# Designing a minibinder against MucA

The target is Protein MucA from Cyanophyceae.

Target sequence: MHASDAGCVTHLSSGDPGSPPEATGPAVIDLQRLLVPDPRGCLLLRVAGESMRDAGIHHGDLLIVDRRLEPRPGLVVVALLEEGFTVKRLAGRGARLWLEAAHPAYPALPLPPDRAVRIWGVATHVVHPC

Starting binder sequence: MRRPAYIEMDLFDEARADRYRLTIRGDEELIERALRAPRYALAAPEEPGSVEIEPLPGGPVAATFDVRDRDLYRLLFRALVDVIEDFYDE

In silico complex, binder last:
């Protein structure tokens, strides 16, 4: 006799074989699979600061970053800078690239075309607690 | 099978001028490598920061590093990025 626990969100699959929530009946919602389809290419970052507030990314949010995706102008990216990881929107015109904040108090960060700026990955999802 | 690494750190935000804190979460092996990174990156620590390790329920562990010097923070951050990349790109 299966219990009908409707609406239960159990846990995200971590791939730990020692703790198997094996679905023996109907499929359960797997948030990890939905948000992180290939964990080998994805990492999770905790957002600090408000420079992307107007893009819906706030301090304390969890950011899902896919290192396999090719960064392109218009996408939100994580870049390695001297001060640490930064989350910005990648912008470009021709060979010029720059990083734009989504907050009026933060200026754009120029990226000269002959500089090594390491775009670490593309941000695909934000998880914002209410 | 490898798990997503979880990094908690201040993104660039020039309004913050207090102590610098880095948290990394992940596999026990990832955390063990991360704990060795401060010794390699700092070479000659003047005052050791605090390091806390907490097991998380049903899952990974976390290590938190409190650093009071911006230059040491940058060195630790770069060392941790190298650890993460080696762990996932192997």
């Amino acid at each position: 006799m299966h219990a009908s626990d409707a609406g239960c969100v159990t846990h995200l699959s971590s791939g730990d074989p020692g703790s198997p929530p094996e679905a023996t009946g109907p499929a359960v919602i797997d948030l990890q699979r939905l948000l992180v389809p290939d964990p080998r290419g994805c990492l999770l970052l905790r957002v600090a600061g408000e420079s992307m507030r107007d893009a819906g990314i706030h301090h304390g949010d969890l950011l899902i970053v896919d290192r396999r995706l090719e960064p392109r102008p218009g996408l939100v990216v994580v870049a390695l800078l001297e001060e640490g990881f930064t989350v910005k929107r990648l912008a470009g015109r021709g060979a010029r690239l720059w990083l734009e904040a989504a907050h009026p108090a933060y200026p754009a960060l120029p990226l000269p075309p002959d500089r090594a700026v390491r775009i670490w990955g593309v941000a695909t999802h934000v998880v914002h607690p209410c | 099978m490898r798990r997503p690494a979880y990094i908690e750190m201040d993104l660039f935000d020039e309004a913050r001028a207090d102590r610098y804190r880095l948290t990394i979460r992940g596999d026990e092996e990832l955390i063990e490598r991360a704990l060795r990174a401060p010794r390699y990156a700092l070479a000659a620590p003047e005052e050791p920061g605090s390091v806390e390790i907490e097991p998380l329920p049903g899952g990974p562990v976390a290590a938190t590093f409190d650093v009071r010097d911006r230059d040491l923070y940058r060195l630790l951050f770069r060392a941790l990025v190298d650890v993460i990349e080696d762990f996932y790109d192997e």

All structures and binding effects described here are computed estimates, and none has been tested by experiment.

## The first strand and the second helix

In trial 1, mutating binder Ala5 to Pro is expected to leave binding about as it is. This loop residue gives up a backbone hydrogen bond to target Leu44 and only grazes target Leu43. Binder Ile7 also loses its bond to target Leu44, and binder Asp89 its salt bridge to target Arg67. New contacts from binder Phe12 and Glu14 may compensate. The starting design remains the parent, the best design so far.

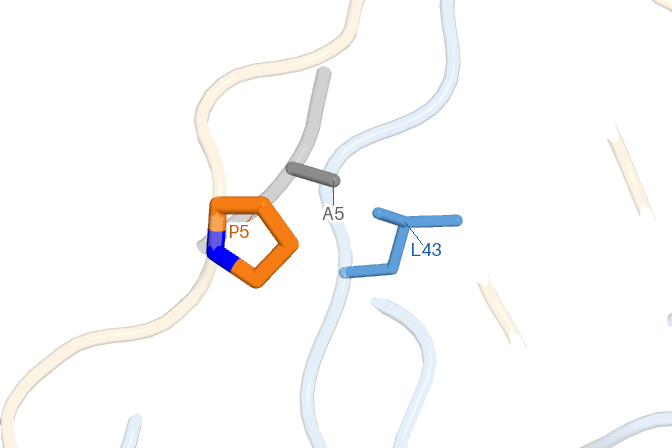
Ala5 to Pro beside target Leu43, with the old side chain gray, the new one orange and target residues blue. Here and below, any dashes link polar atoms that lie close in one sampled model; a bond that most other predictions lack is treated as absent in the text.

Trial 2 combines Tyr6 to His, Val81 to Trp and Glu85 to Phe, and predicted affinity falls. No reliable complex emerges. In the parent, Tyr6 hydrogen-bonds to target Arg46, Val81 rests on target Leu80 and Phe85, and Glu85 forms salt bridges with target Arg67 and Arg118. Lost charge pairing or crowding by the larger rings could be responsible.

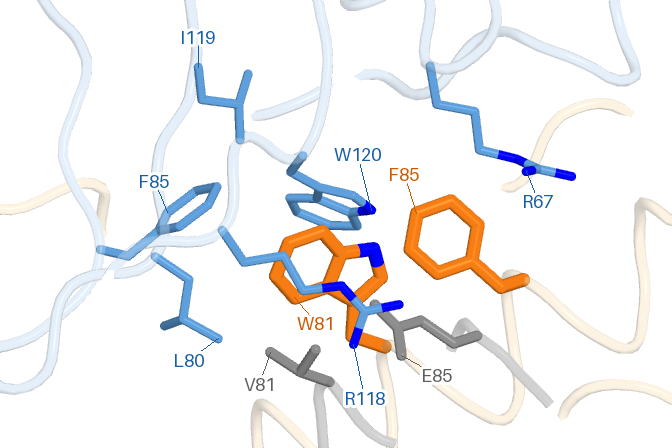
Val81 to Trp and Glu85 to Phe near target Arg67, Leu80, Phe85, Arg118 and Trp120.

Trial 3, Ala5 to Arg, is computed to be about level with the parent. The backbone bond to target Leu44 gives way to a glancing contact with target Cys42, while binder Phe12 gains contacts with target Gly84 and Phe85. The mutation is not kept.

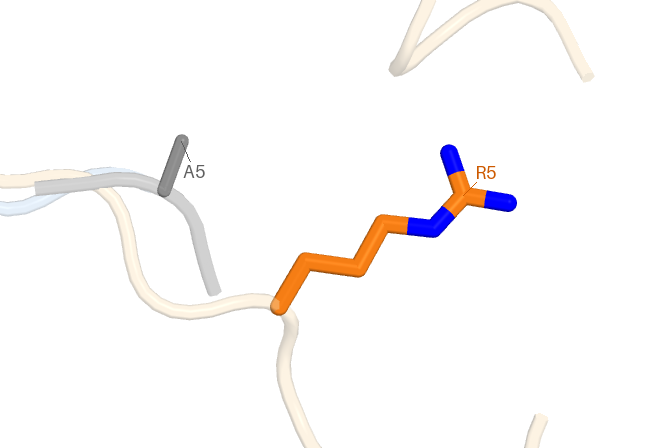
Ala5 to Arg, with the old binder laid onto the new pose.

In trial 4, Met9 to Gln is expected to improve binding. Methionine at this strand position lies against target Phe85. Glutamine lies against target Gly84 and hydrogen-bonds to the backbone of target Phe85. The gain probably comes from its amide, which can satisfy a backbone polar group far better than methionine can. This design becomes the parent.

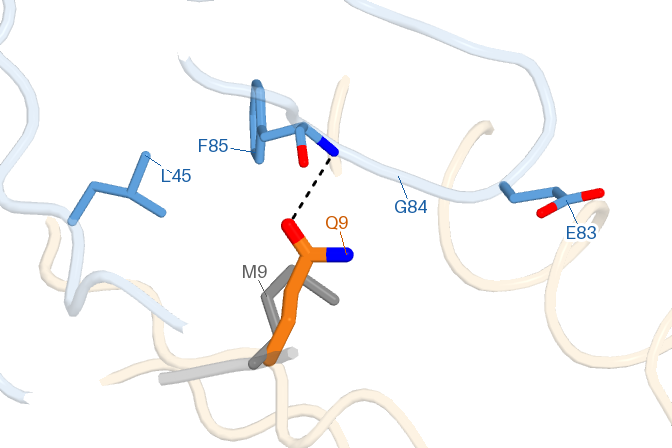
Met9 to Gln near target Leu45, Glu83, Gly84 and Phe85.

## Around target Glu82 and Glu83

Trial 5 changes Arg2 to Val, Gln9 to Val and Arg74 to Asn, and modelled affinity drops sharply. The binder cannot be placed with confidence. Valine cannot reproduce the side-chain hydrogen bond of Gln9, and neutral asparagine cannot replace the salt bridges from helical Arg74 to target Glu82 and Glu83. Either loss could contribute.

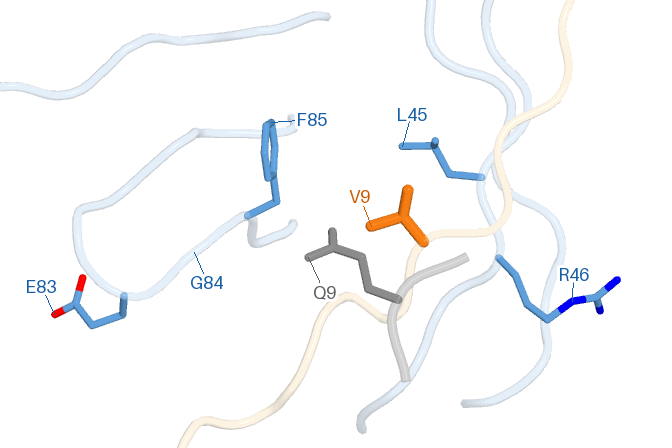
Gln9 to Val near target Leu45, Arg46, Gly84 and Phe85.

For trial 6, Leu11 to Lys, Arg74 to Tyr and Arg78 to Asn, the computed outcome is strongly negative, with no dependable pose. The mutations put a charge where Leu11 meets target Ala48 and remove two positive charges near target Glu82, although Arg78 only brushes that residue in the parent.

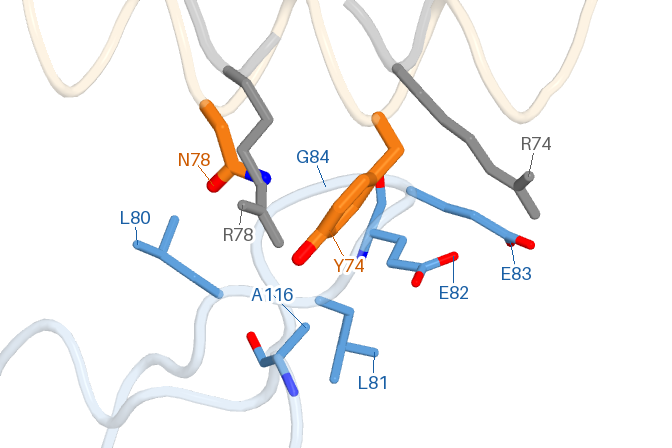
Arg74 to Tyr and Arg78 to Asn, laid onto the parent's pose near target Leu81, Glu82 and Glu83.

In trial 7, Arg74 to Met alone is expected to weaken binding. Methionine still lies against target Glu82 and Glu83 but forms no salt bridges, and a new contact between binder Leu11 and target Phe85 does not make up the difference. Because packing persists, the charge appears to be what matters here.

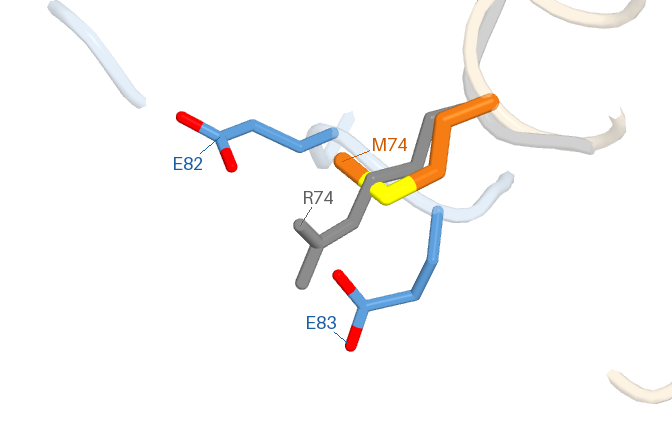
Arg74 to Met beside target Glu82 and Glu83.

Trial 8 introduces Arg70 to Glu, Phe77 to Asn and Val81 to Pro, and predicted affinity is much lower. The pose is uncertain, but each mutation carries a chemical risk. Glutamate reverses a charge paired with target Glu83, asparagine removes a ring that covers target Leu80, Gly84 and Phe85, and proline tends to break helices.

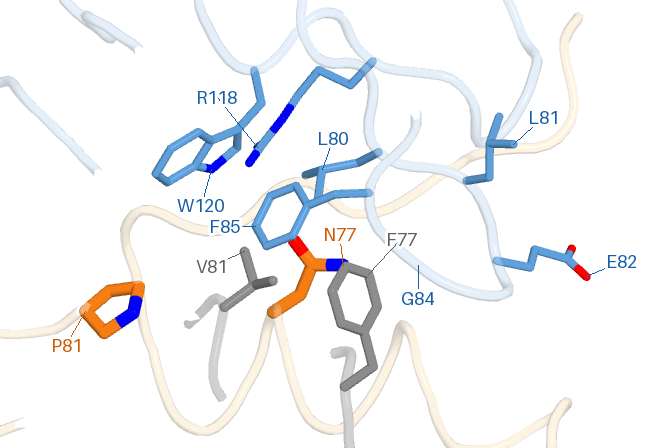
Phe77 to Asn and Val81 to Pro, laid onto the parent's pose near target Leu80, Gly84 and Phe85.

## The paired strands and the helix end

Trial 9 brings Ile7 to Leu, Leu80 to Val and Tyr88 to Asp, and the computed effect on binding is positive. Leu7 keeps the backbone bonds to target Leu44 and Arg46 and the packing on target Leu43 and Phe85, but leaves target Leu45. Binder residue 80 has no lasting target contact in either form.

Tyr88 lies against target Arg40, whereas Asp88 hydrogen-bonds to the backbone of target Gly41 and forms a salt bridge with target Arg67. These polar contacts are a plausible source of the gain, though no variant isolates them. All three mutations pass into the new parent.

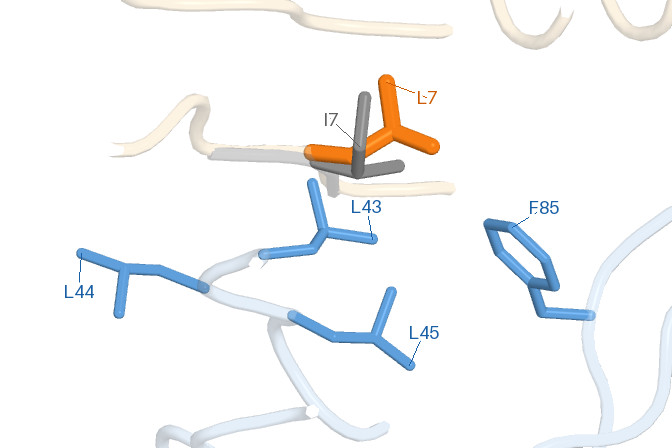
Ile7 to Leu near target Leu43, Leu44, Leu45 and Phe85.

In trial 10, Leu7 to Phe, Glu85 to Asp and Asp88 to Asn are expected to weaken binding greatly. No convincing complex forms in the model. Phenylalanine may crowd the paired strands, the shorter Asp85 may fall short of target Arg118 and Trp120, and Asn88 lacks the charge to pair with target Arg67.

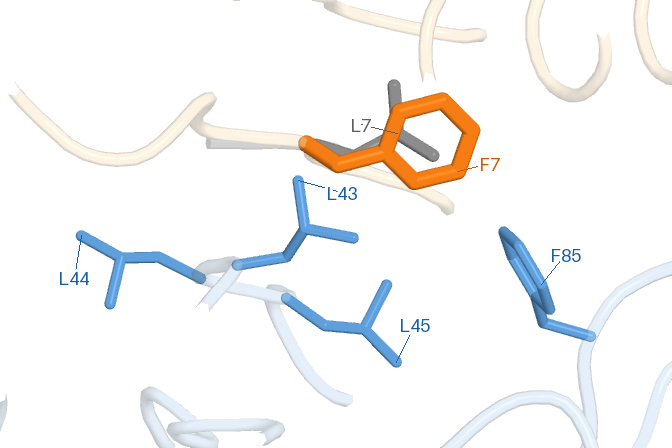
Leu7 to Phe near target Leu43, Leu44, Leu45 and Phe85.

Trial 11 makes Arg3 to His, Leu7 to Tyr and Arg74 to Tyr, and predicted affinity falls steeply, again without a trustworthy pose. Arg3 only skims the target in the parent. Suspicion therefore rests on the ring at position 7 and the loss of the salt bridge to target Glu82.

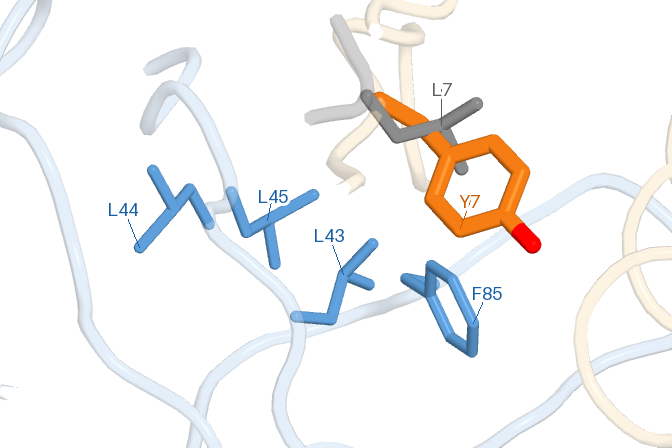
Leu7 to Tyr, laid onto the parent's pose near target Leu43, Leu45 and Phe85.

For trial 12, Arg2 to Leu, Gln9 to Ile and Arg74 to Phe, computed binding is far poorer than the parent's, and the binder's placement is unresolved. As in trial 5, the same three positions change, removing both the amide that bonds to target Phe85 and the charge facing target Glu82.

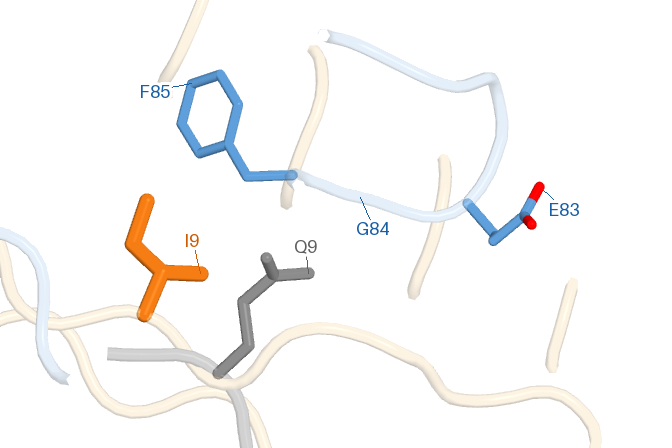
Gln9 to Ile, laid onto the parent's pose near target Glu83, Gly84 and Phe85.

## The N-terminal loop and the strand's flanks

In trial 13, Ala5 to Pro, Arg25 to Ile and Pro38 to Ala are expected to strengthen binding. Pro5 now packs against target Leu43 and keeps the backbone bond to target Leu44, presumably through its carbonyl. Binder Pro4 loses contact with target Val36, and binder Arg74 with target Glu83.

Positions 25 and 38 make no persistent target contact, so any effect from them is probably indirect. Since Pro5 alone is neutral in the earlier parent of trial 1, the contacts do not fully explain the gain. This variant becomes the parent.

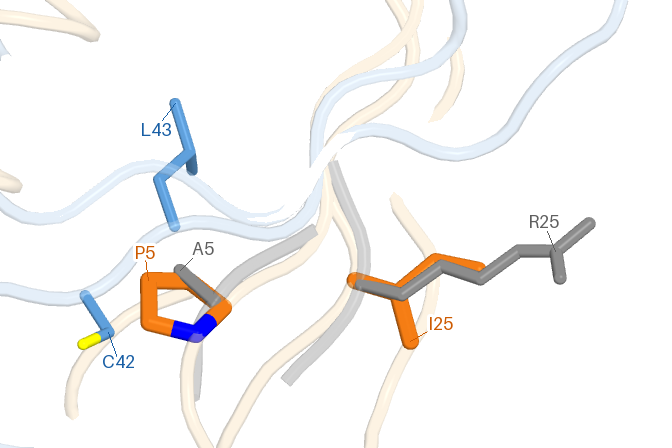
Ala5 to Pro and Arg25 to Ile, with target Cys42 and Leu43.

Trial 14 changes Arg2 to Tyr, Tyr6 to Lys and Leu11 to His, and modelled affinity is much reduced. Tyr2 gains packing on target Pro39 and Arg40, and position 11 stays marginal. Lys6 still touches target Leu44 and Leu62, but replaces tyrosine's hydrogen bond to target Arg46 with a nearby like charge. That repulsion is the likeliest cause.

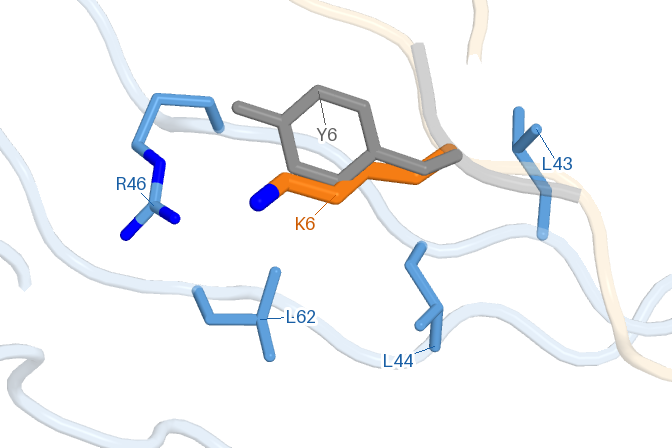
Tyr6 to Lys near target Leu44, Arg46 and Leu62.

For trial 15, Glu8 to Gln, Ala62 to Arg and Arg78 to Gln, the computed outcome is essentially flat. Gln8 lies against target Arg46 as glutamate does, suggesting that this contact needs no charge. Binder Arg62 makes no steady target contact, and Gln78 only grazes target Leu80, Leu81 and Glu82. The parent is retained.

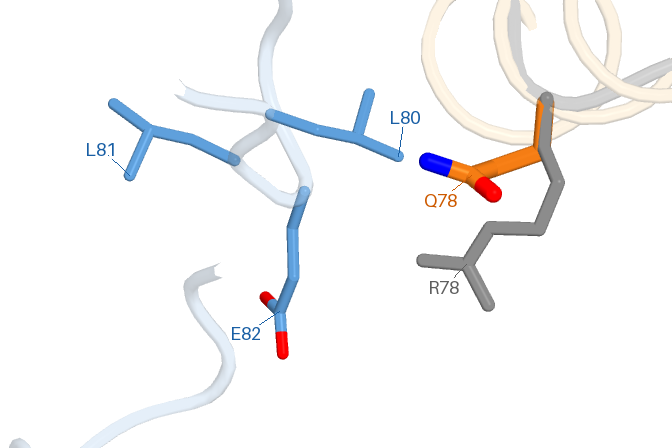
Arg78 to Gln near target Leu80, Leu81 and Glu82.

In trial 16, Leu7 to Met, Leu11 to Lys and Phe77 to Ile are expected to weaken binding. Met7 keeps the backbone bonds but trades target Leu43 for Leu45, and Lys11 loses a faint contact. Ile77 touches only target Gly84, giving up the ring's contacts with target Leu80 and Phe85. This lost hydrophobic cover may account for the decline, even though binder Val81 now reaches target Leu80.

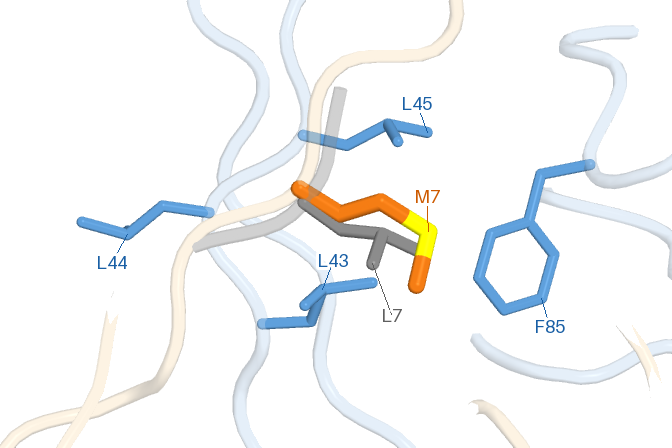
Leu7 to Met near target Leu43, Leu44, Leu45 and Phe85.

Trial 17 combines Glu8 to Thr, Arg70 to Gly and Ile84 to Ala, and predicted affinity drops heavily. With no reliable pose, the causes remain conjectural. Threonine is shorter than the glutamate lying against target Arg46, glycine may loosen the helix, and alanine offers target Trp120 much less surface than isoleucine.

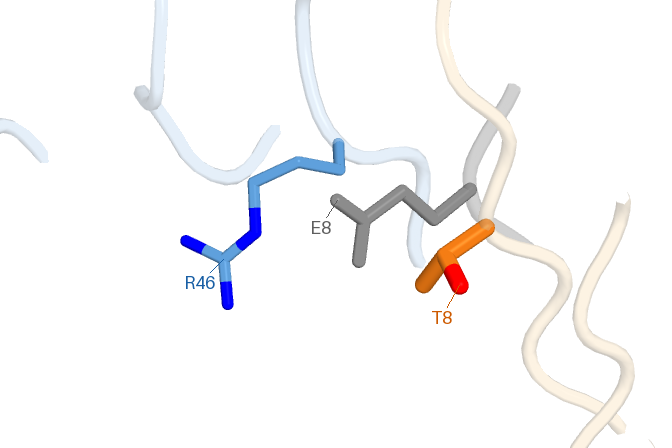
Glu8 to Thr, laid onto the parent's pose beside target Arg46.

## What MucA asks of a binder

The best design comes from trial 13. It carries Ala5 to Pro, Ile7 to Leu, Met9 to Gln, Arg25 to Ile, Pro38 to Ala, Leu80 to Val and Tyr88 to Asp. Its interface is modelled with confidence, and its predicted binding is far better than the starting design's.

Final binder sequence: MRRPPYLEQDLFDEARADRYRLTIIGDEELIERALRAARYALAAPEEPGSVEIEPLPGGPVAATFDVRDRDLYRLLFRAVVDVIEDFDDE

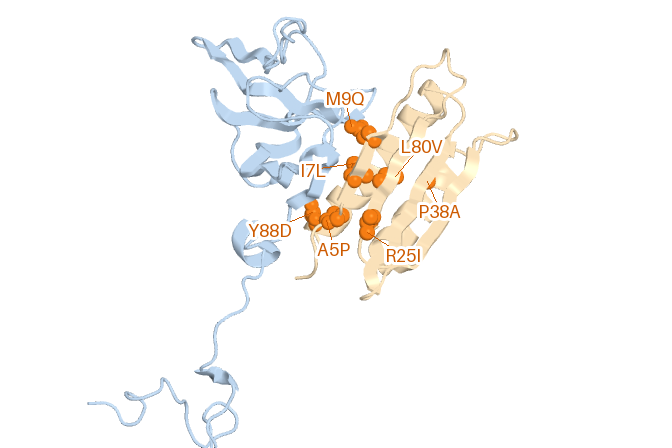
The whole final complex, with the target pale blue, the binder pale orange and side chains that differ from the start as orange spheres.

The predictions favor a binder whose backbone, at positions 5 and 7, pairs with target Leu44 and Arg46. Along this stretch they favor tyrosine at 6 against target Leu44, Arg46 and Leu62, an aliphatic residue such as leucine at 7, and glutamine at 9 to bond with the backbone of target Phe85.

On the helix, they favor Phe77, Val81 and Ile84 covering the hydrophobic surface of target Leu80, Phe85 and Trp120, with complementary charges on either side. Binder Glu85 and Asp88 pair with target Arg118 and Arg67, respectively. Binder Arg74 is preferred to methionine beside target Glu82, although the final model shows only packing there.

The clearest things to avoid are a nonpolar residue at 9 and loss of the charge at 74, each supported by a single mutation. Combined mutations also argue, less directly, against a positive charge at 6, an aromatic ring at 7, smaller side chains at 77 and 84, proline within the helix, and shortening or neutralizing the acids at 85 and 88.